# Mutating a minibinder against rubredoxin

The target is rubredoxin from Bacillota: MKLWKCSICGYVHEGETAPAVCPKCNAPQDKFVLMDESAAEKIYRSDKTNDLQMKLITLAMEMNAVAEAGIKDNLDPMCVHVFEYAKKAAWEVKQMAKAEIAGHVGKGKF

The starting minibinder is: AGTPSQQLILRLLELLDALQESQDPEQIERIYREGMAQIERGAEAGLLHRREVRRLAQAFRDAYQVVRGSRA

Structure prediction before any mutation:
Amino acid sequence: MKLWKCSICGYVHEGETAPAVCPKCNAPQDKFVLMDESAAEKIYRSDKTNDLQMKLITLAMEMNAVAEAGIKDNLDPMCVHVFEYAKKAAWEVKQMAKAEIAGHVGKGKF
Amino acid sequence: AGTPSQQLILRLLELLDALQESQDPEQIERIYREGMAQIERGAEAGLLHRREVRRLAQAFRDAYQVVRGSRA
Repeated sequence: MKLWKCSICGYVHEGETAPAVCPKCNAPQDKFVLMDESAAEKIYRSDKTNDLQMKLITLAMEMNAVAEAGIKDNLDPMCVHVFEYAKKAAWEVKQMAKAEIAGHVGKGKF
Repeated sequence: AGTPSQQLILRLLELLDALQESQDPEQIERIYREGMAQIERGAEAGLLHRREVRRLAQAFRDAYQVVRGSRA
């Protein structure tokens, strides 16, 4: 499978041939550049890690929700302390995963 | 900076944060629908590859379930 990138607007097409017309910017077929096999391979090799990072973000959101509920429940100070720590850790995990995803996006690895 | 595809993905990640920060059920619904609509329009415009659509859409669905459950 090959990736073709429109040199005008950056639209990426997956297929054996470039599209006749760019569906985003209407550029003709000859404006498409076949992406280097190395670039395509980086994307495919990163696929599992990207899926795991995205899932880690939503798991961190769930941990935050549990922690917020525990803080609101307010049973005793030690329980609240655990939930406050969990909320902080969840935020840190989410931000770290977002940073990695953003980096992969910027490097063409997402 | 970045390509239009990269900019869209980064905007969708920010929209996911906005979903988490929403307190109002109506706002939660609006942000969720906006995120899914942007993914769909991005796919139709060729800005998002099939795997990116799958990955982003699943993240929005998962986040929506979390936020709806915690606000119920």

All structures and binding outcomes here are computed predictions, with no measured affinities behind them.

## 1. Asp17Ile and Arg50Tyr

This pair is computed to be unfavorable, so the starting sequence remains the parent. Asp17, in the binder's first helix, forms salt bridges with target Lys94 and Lys98; isoleucine cannot, and only grazes target Ile57 and Met61. Tyr50, in helix 3, gains a hydrogen bond to target Glu14 where arginine had no lasting contact. The lost charge pairing probably outweighs that gain.

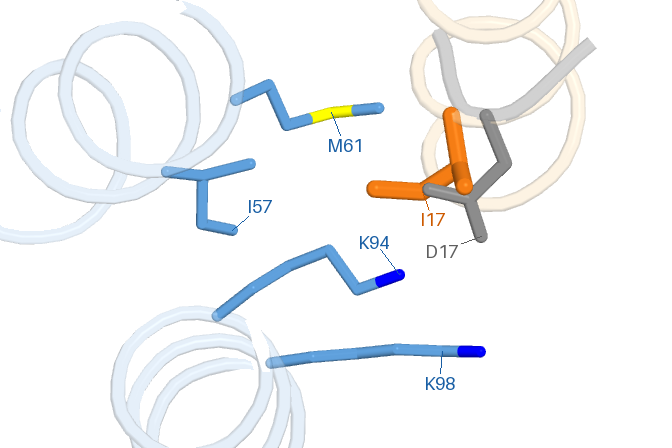
Asp17Ile near target Ile57, Met61, Lys94 and Lys98, with the old side chain gray, the new one orange and target residues blue. The close-ups each come from a single predicted structure, whose polar contacts are dashed; some don't hold up in repeat predictions, and the text doesn't count them.

## 2. Leu13Phe and Arg55Phe

The calculation strongly disfavors this design, and it is dropped. In the parent, Leu13 rests against target Met54 and Ile101, while Arg55 in helix 3 pairs with target Asp47 and Asp51. The variant cannot be placed reliably. Crowding at position 13, lost charge at 55, or both may be responsible.

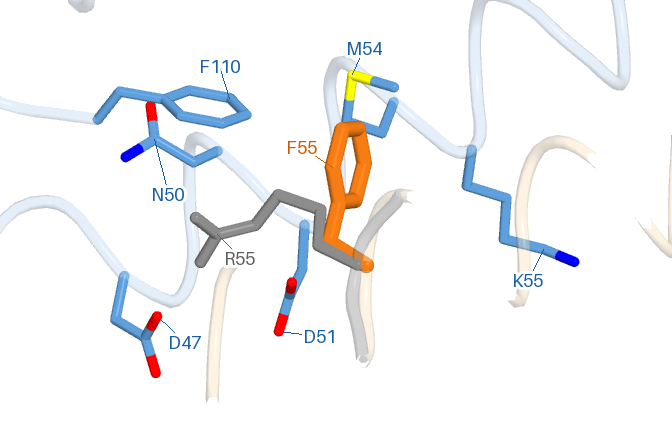
Arg55Phe, laid onto the parent's pose, with target Asp47, Asp51, Met54 and Phe110.

## 3. Gln20Asp and Glu52Thr

Together these mutations are predicted to strengthen binding, and the design becomes the parent. In helix 1, Asp20 keeps glutamine's contact with target Met61 and replaces its hydrogen bond to target Lys94 with a salt bridge. In helix 3, Thr52 still touches target Phe110 and adds a hydrogen bond to its backbone. Either could explain the gain, which comes despite binder Glu14 losing its bridge to target Lys98.

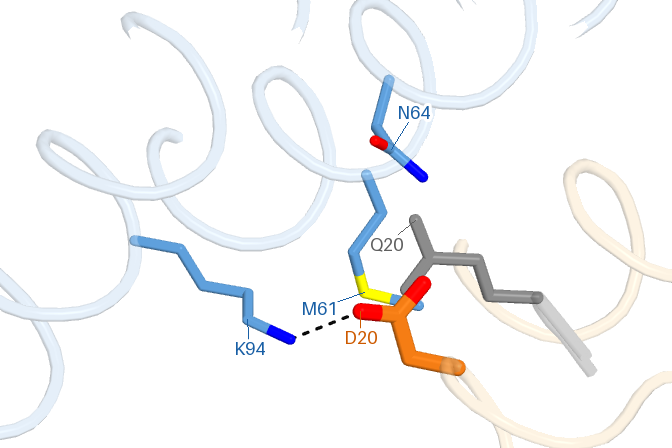
Gln20Asp with target Met61, Asn64 and Lys94.

## 4. Asp20Arg and Leu56Phe

This design ranks far worse and is discarded. No dependable binding mode emerges, so the explanation rests on the parent. Arginine would put a positive charge where Asp20 pairs with target Lys94, and a ring at position 56 might overfill the spot where leucine meets target Phe110.

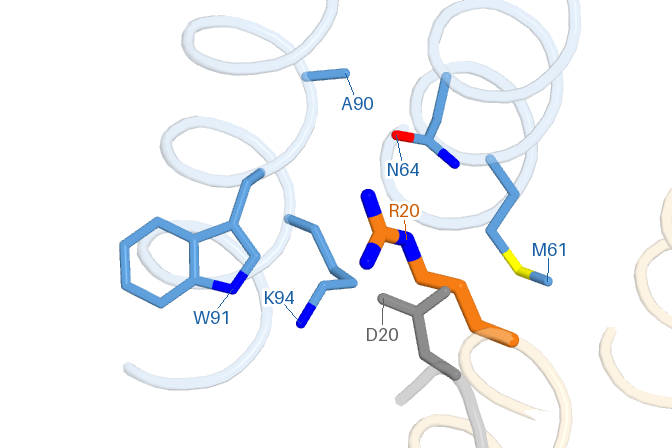
Asp20Arg with target Met61, Asn64, Trp91 and Lys94.

## 5. Asp17Glu and Arg51Met

The pair is predicted to weaken binding, and the parent stays. Glu17 bridges to target Lys98 but no longer to Lys94. Met51, early in helix 3, touches target Tyr44 and Asp47 but gives up arginine's salt bridges with target Glu14 and Asp47. Both mutations reduce charge pairing here, so neither can be singled out.

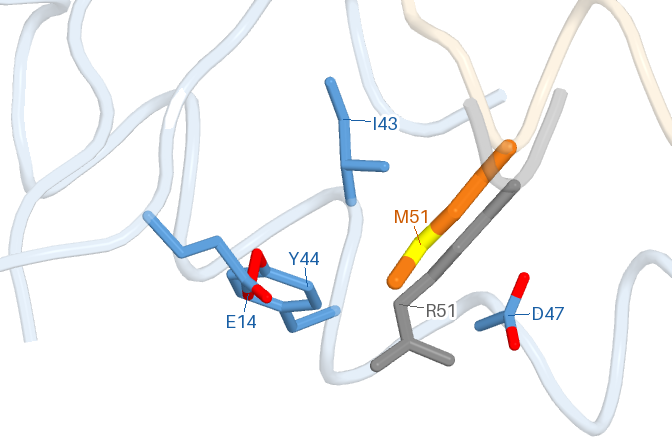
Arg51Met with target Glu14, Ile43, Tyr44 and Asp47.

## 6. Leu10Arg and Arg55Pro

These mutations are computed to be highly unfavorable and are not kept. The resulting complex is too uncertain to interpret. Leu10 normally lies against target Ala102 and Val105, a nonpolar patch ill suited to a charge. Proline removes Arg55's bridges to the target aspartates and may also distort helix 3.

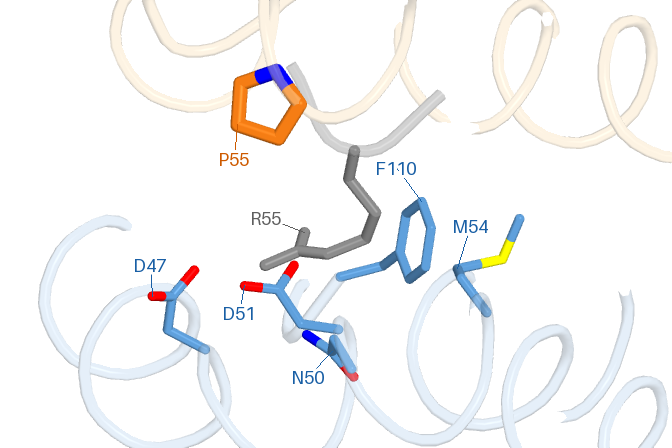
Arg55Pro, laid onto the parent's pose, with target Asp47, Asn50, Asp51, Met54 and Phe110.

## 7. Asp20Glu and Val66Ile

The ranking is essentially unchanged, and the parent is retained. Glu20 preserves the salt bridge to target Lys94 and the contact with Met61. Ile66, late in helix 3, meets target Met61 and Glu62 just as valine does. Both sites appear to accept an extra carbon when the chemistry is conserved.

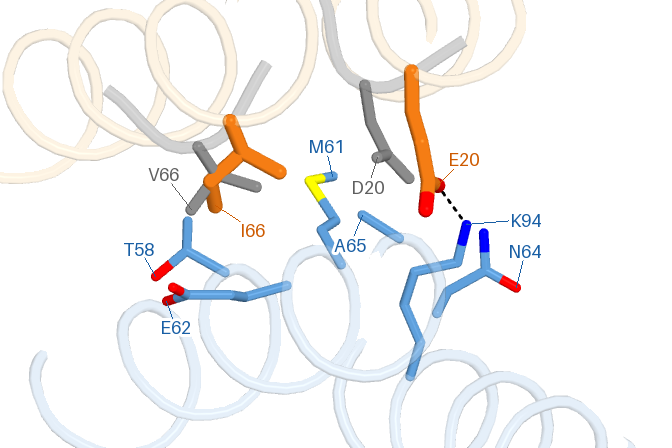
Val66Ile and Asp20Glu with target Met61, Glu62, Asn64 and Lys94.

## 8. Glu44Arg and Val66Ile

The calculation finds this pair about neutral, leaving the parent in place. Glu44, in helix 2, has no persistent partner, and arginine only brushes target Lys24. Ile66 again reproduces valine's contacts. The charge reversal probably matters little because it lies at the fringe of the interface.

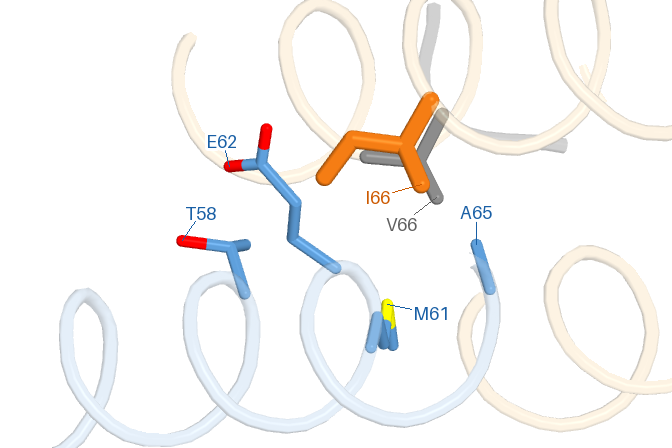
Val66Ile with target Thr58, Met61, Glu62 and Ala65.

## 9. His49Leu

This mutation is favored by the calculation and is carried forward. In the parent, His49 sits in the loop before helix 3 and scarcely reaches target Ile43. Leucine settles against both Ile43 and Glu14 of the target, and binder Arg51 fits more closely against target Asp47. The gain belongs to this one substitution and plausibly reflects better packing.

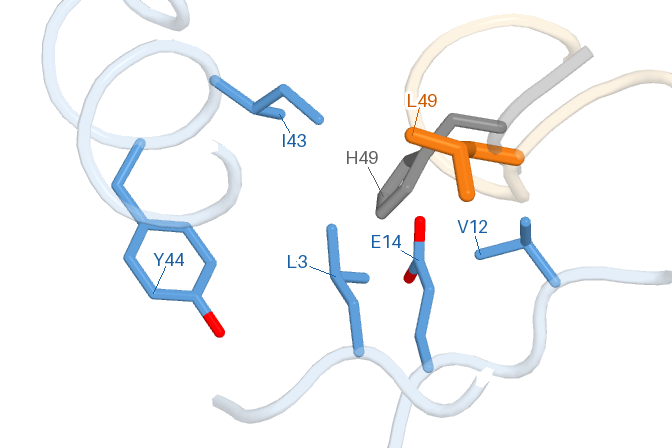
His49Leu with target Val12, Glu14, Ile43 and Tyr44.

## 10. Asp17Glu and Arg71Tyr

Predicted binding is about the same, so the parent stands. Glu17 this time bridges to both target Lys94 and Lys98. Near the binder's C-terminus, Arg71 only skims target Asn64 and Glu68, whereas tyrosine hydrogen bonds to target Glu62 and lies against Ala65 and Val66. The contacts do not explain why these additions bring no benefit.

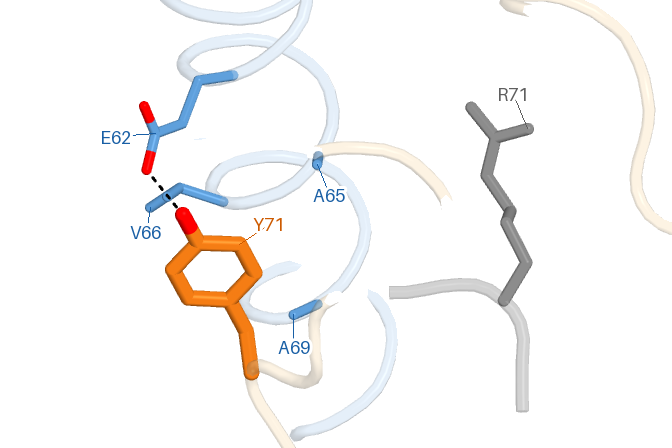
Arg71Tyr, with the parent laid onto the new pose, near target Glu62, Ala65, Val66 and Ala69.

## 11. Asp17Asn and Leu49Ser

This combination is predicted to weaken binding greatly and is rejected. Asparagine resembles aspartate in shape but lacks its charge, and it keeps only glancing contact with target Lys94 and Lys98. Serine, apparently too short, loses leucine's hold on target Glu14 and Ile43. Both losses may contribute.

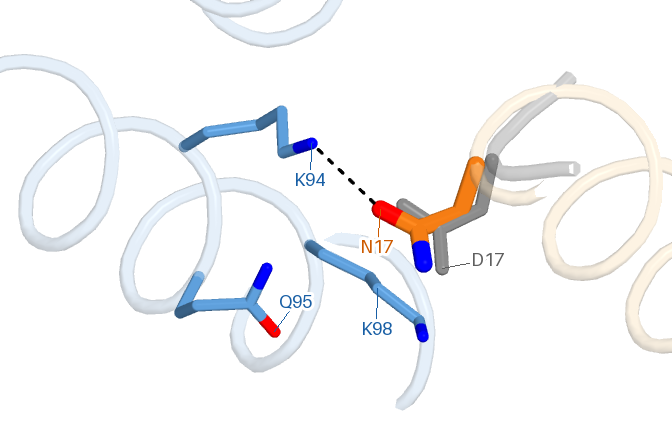
Asp17Asn with target Lys94, Gln95 and Lys98.

## 12. Ile9Met and Asp17Glu

The design ranks level with the parent, which is kept. Met9, in helix 1, covers target Val105 and Phe110 as isoleucine does, and Glu17 retains its bridges to the target lysines. Position 17 seems to need charge more than an exact length, which casts suspicion on Arg51Met in design 5.

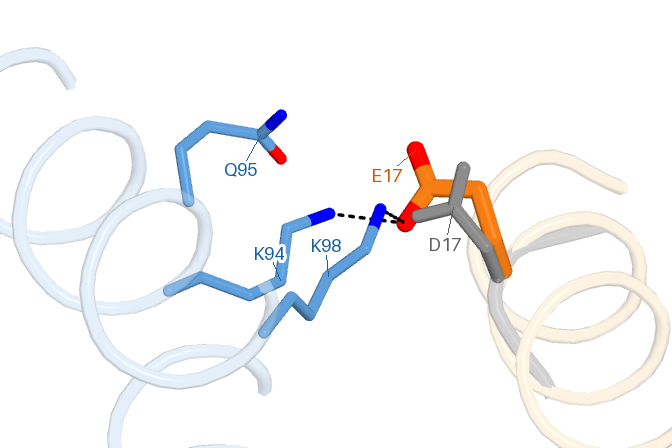
Asp17Glu with target Lys94, Gln95 and Lys98.

## 13. Asp20Glu and Ala59Glu

The calculation heavily disfavors this pair, and it is set aside. Glu20 still pairs with target Lys94 and was tolerated in design 7, making position 59 the likelier cause. Ala59, midway along helix 3, lightly contacts target Met54 and Thr58. Glutamate hydrogen bonds to that threonine and presses against target Met54 and Lys55, but binder Leu13 loses Met54. A large, charged group may disrupt the packing here.

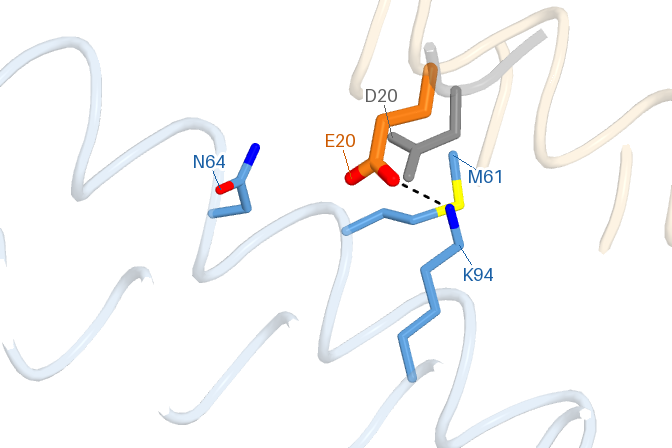
Asp20Glu with target Met61, Asn64 and Lys94.

## 14. Asp20Glu and Val66Arg

This design ranks much worse and goes no further. Glu20 again keeps aspartate's partners. Arg66 touches target Met61 but loses valine's contact with Glu62, forming no salt bridge with it, and binder Asp62 loses its bridge to target Lys55. The contrast with design 7 suggests that position 66 prefers a compact hydrophobic residue.

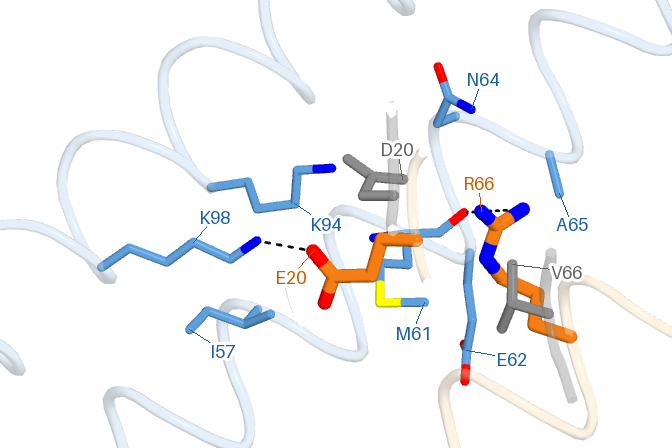
Val66Arg and Asp20Glu with target Met61, Glu62, Lys94 and Lys98.

## 15. Ala45Glu

The computed effect is negligible, and the parent is unchanged. Alanine and glutamate at this helix 2 position both make only faint contact with target Tyr11 and Lys24. The nearby lysine does not become a salt-bridge partner.

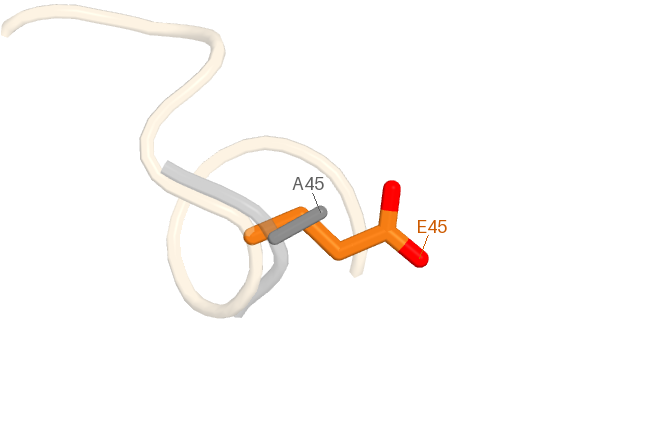
Ala45Glu, with no target residue close enough to be drawn.

## 16. Thr52Asp and Ser70Arg

The pair is computed to be very unfavorable and is abandoned. Arg70, late in helix 3, improves on serine's slight contact with target Ala65 and bridges to target Glu68. Asp52 still touches target Phe110, but binder Leu56 loses that ring and Leu49 loses target Glu14. An acid may be unwelcome beside the target chain's terminal carboxylate at Phe110, although the mutations are not tested separately.

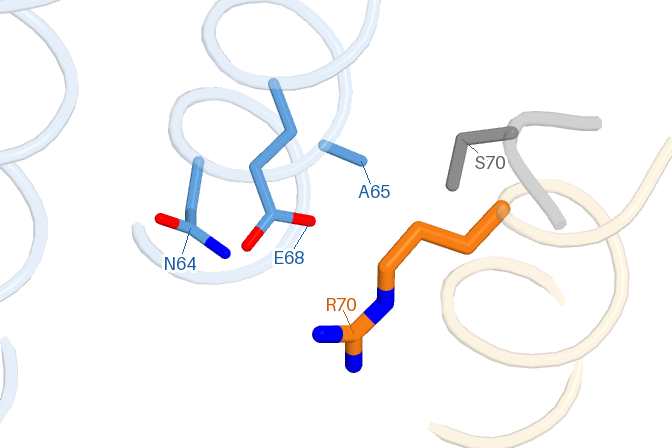
Ser70Arg with target Asn64, Ala65 and Glu68.

## 17. Arg55Leu and Ala59Val

These mutations are predicted to weaken binding, so the parent remains. Leu55 keeps contact with target Met54 and Phe110 but forfeits arginine's salt bridges to Asp47 and Asp51. Val59 fits more closely against target Met54 and Thr58, while binder Leu56 loses Phe110. Hydrophobic contact apparently cannot replace the charge pairing, though valine's bulk may share the blame.

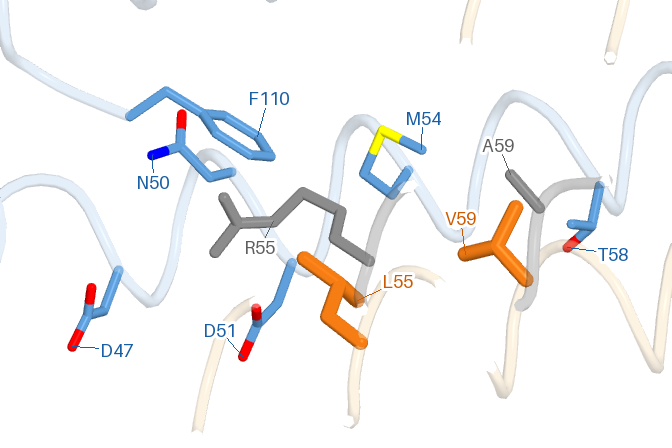
Arg55Leu and Ala59Val with target Asp47, Asp51, Met54, Thr58 and Phe110.

## 18. Leu49Glu and Thr52Gln

The calculation favors this design, which becomes the parent. Glu49 trades leucine's contacts with target Glu14 and Ile43 for Tyr11 and Val12 on a target strand, hydrogen bonding to the Val12 backbone. Gln52 restores the backbone hydrogen bond to target Phe110, which Thr52 no longer makes in the previous parent. Binder Glu14 also bridges to target Lys98, and binder Arg54 to target Glu14. Longer polar side chains plausibly help by reaching backbone groups, but the credit cannot be divided.

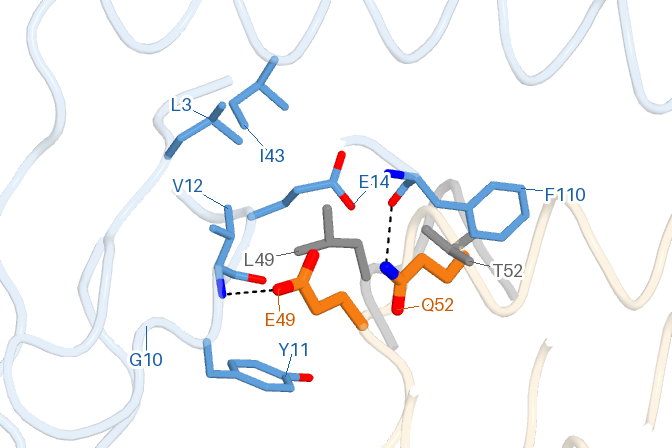
Leu49Glu and Thr52Gln with target Tyr11, Val12, Glu14, Ile43 and Phe110.

## 19. Arg54Leu and Arg55Glu

This pair ranks far worse and is not adopted. Leu54, in helix 3, loses arginine's salt bridge to target Glu14 and finds no other partner. Glu55 retains contact with target Met54 and Phe110 but loses the bridges to Asp47 and Asp51, placing its own negative charge beside Asp51. Repulsion probably compounds the lost attraction.

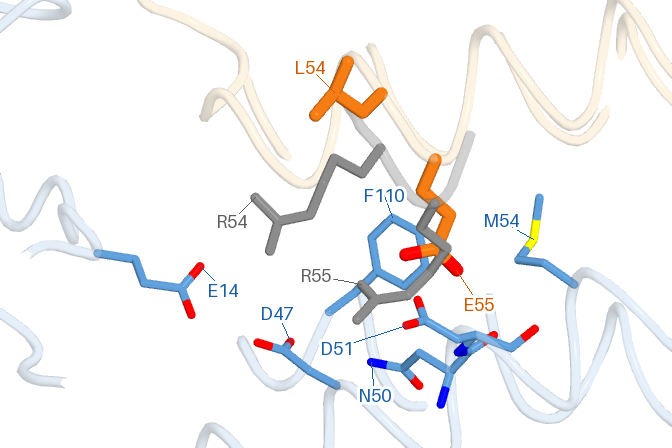
Arg55Glu and Arg54Leu with target Glu14, Asp47, Asp51, Met54 and Phe110.

## What the target asks of a binder

Design 18 is the best overall, carrying Gln20Asp, His49Glu and Glu52Gln relative to the start. It ranks far better than the starting binder, and its interface is predicted with confidence.

Its sequence is: AGTPSQQLILRLLELLDALDESQDPEQIERIYREGMAQIERGAEAGLLERRQVRRLAQAFRDAYQVVRGSRA

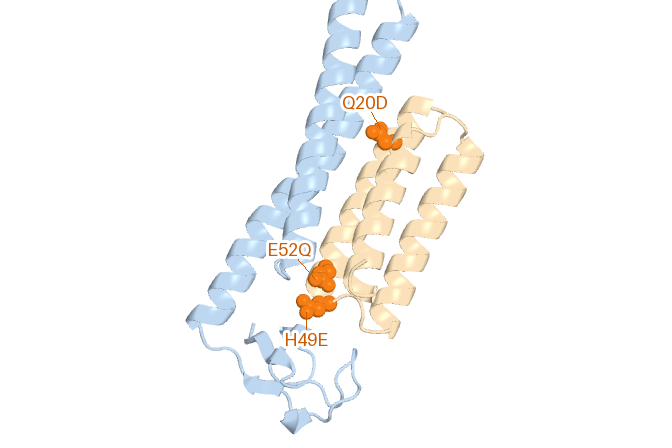
The final complex, with the target pale blue, the binder pale orange and side chains that differ from the start as orange spheres.

The predictions favor complementary charges around a hydrophobic center. Binder positions 17 and 20 suit aspartate or glutamate, facing target Lys94 and Lys98. Arginines at binder positions 51, 54 and 55 answer target Glu14, Asp47 and Asp51. Every design that replaces Arg55 fares worse, although each also carries another mutation.

Between these charges, binder Ile9, Leu10, Leu13 and Leu56 cover target Met54, Ile101, Ala102, Val105 and Phe110. Aliphatic residues suit these sites, with methionine tolerated at 9. Position 66 takes valine or isoleucine against target Met61, and 59 appears best left as alanine.

The gains involve positions 20, 49 and 52. Position 49 favors a side chain that reaches the target, through leucine's packing or glutamate's backbone hydrogen bond. Position 52 suits an uncharged polar residue able to bond to the target Phe110 backbone.

The calculations argue against neutralizing or reversing the paired charges, putting charged or bulkier groups into the hydrophobic center, and placing proline within helix 3. The mutations tried at peripheral binder positions 44, 45 and 71 offer no predicted gain.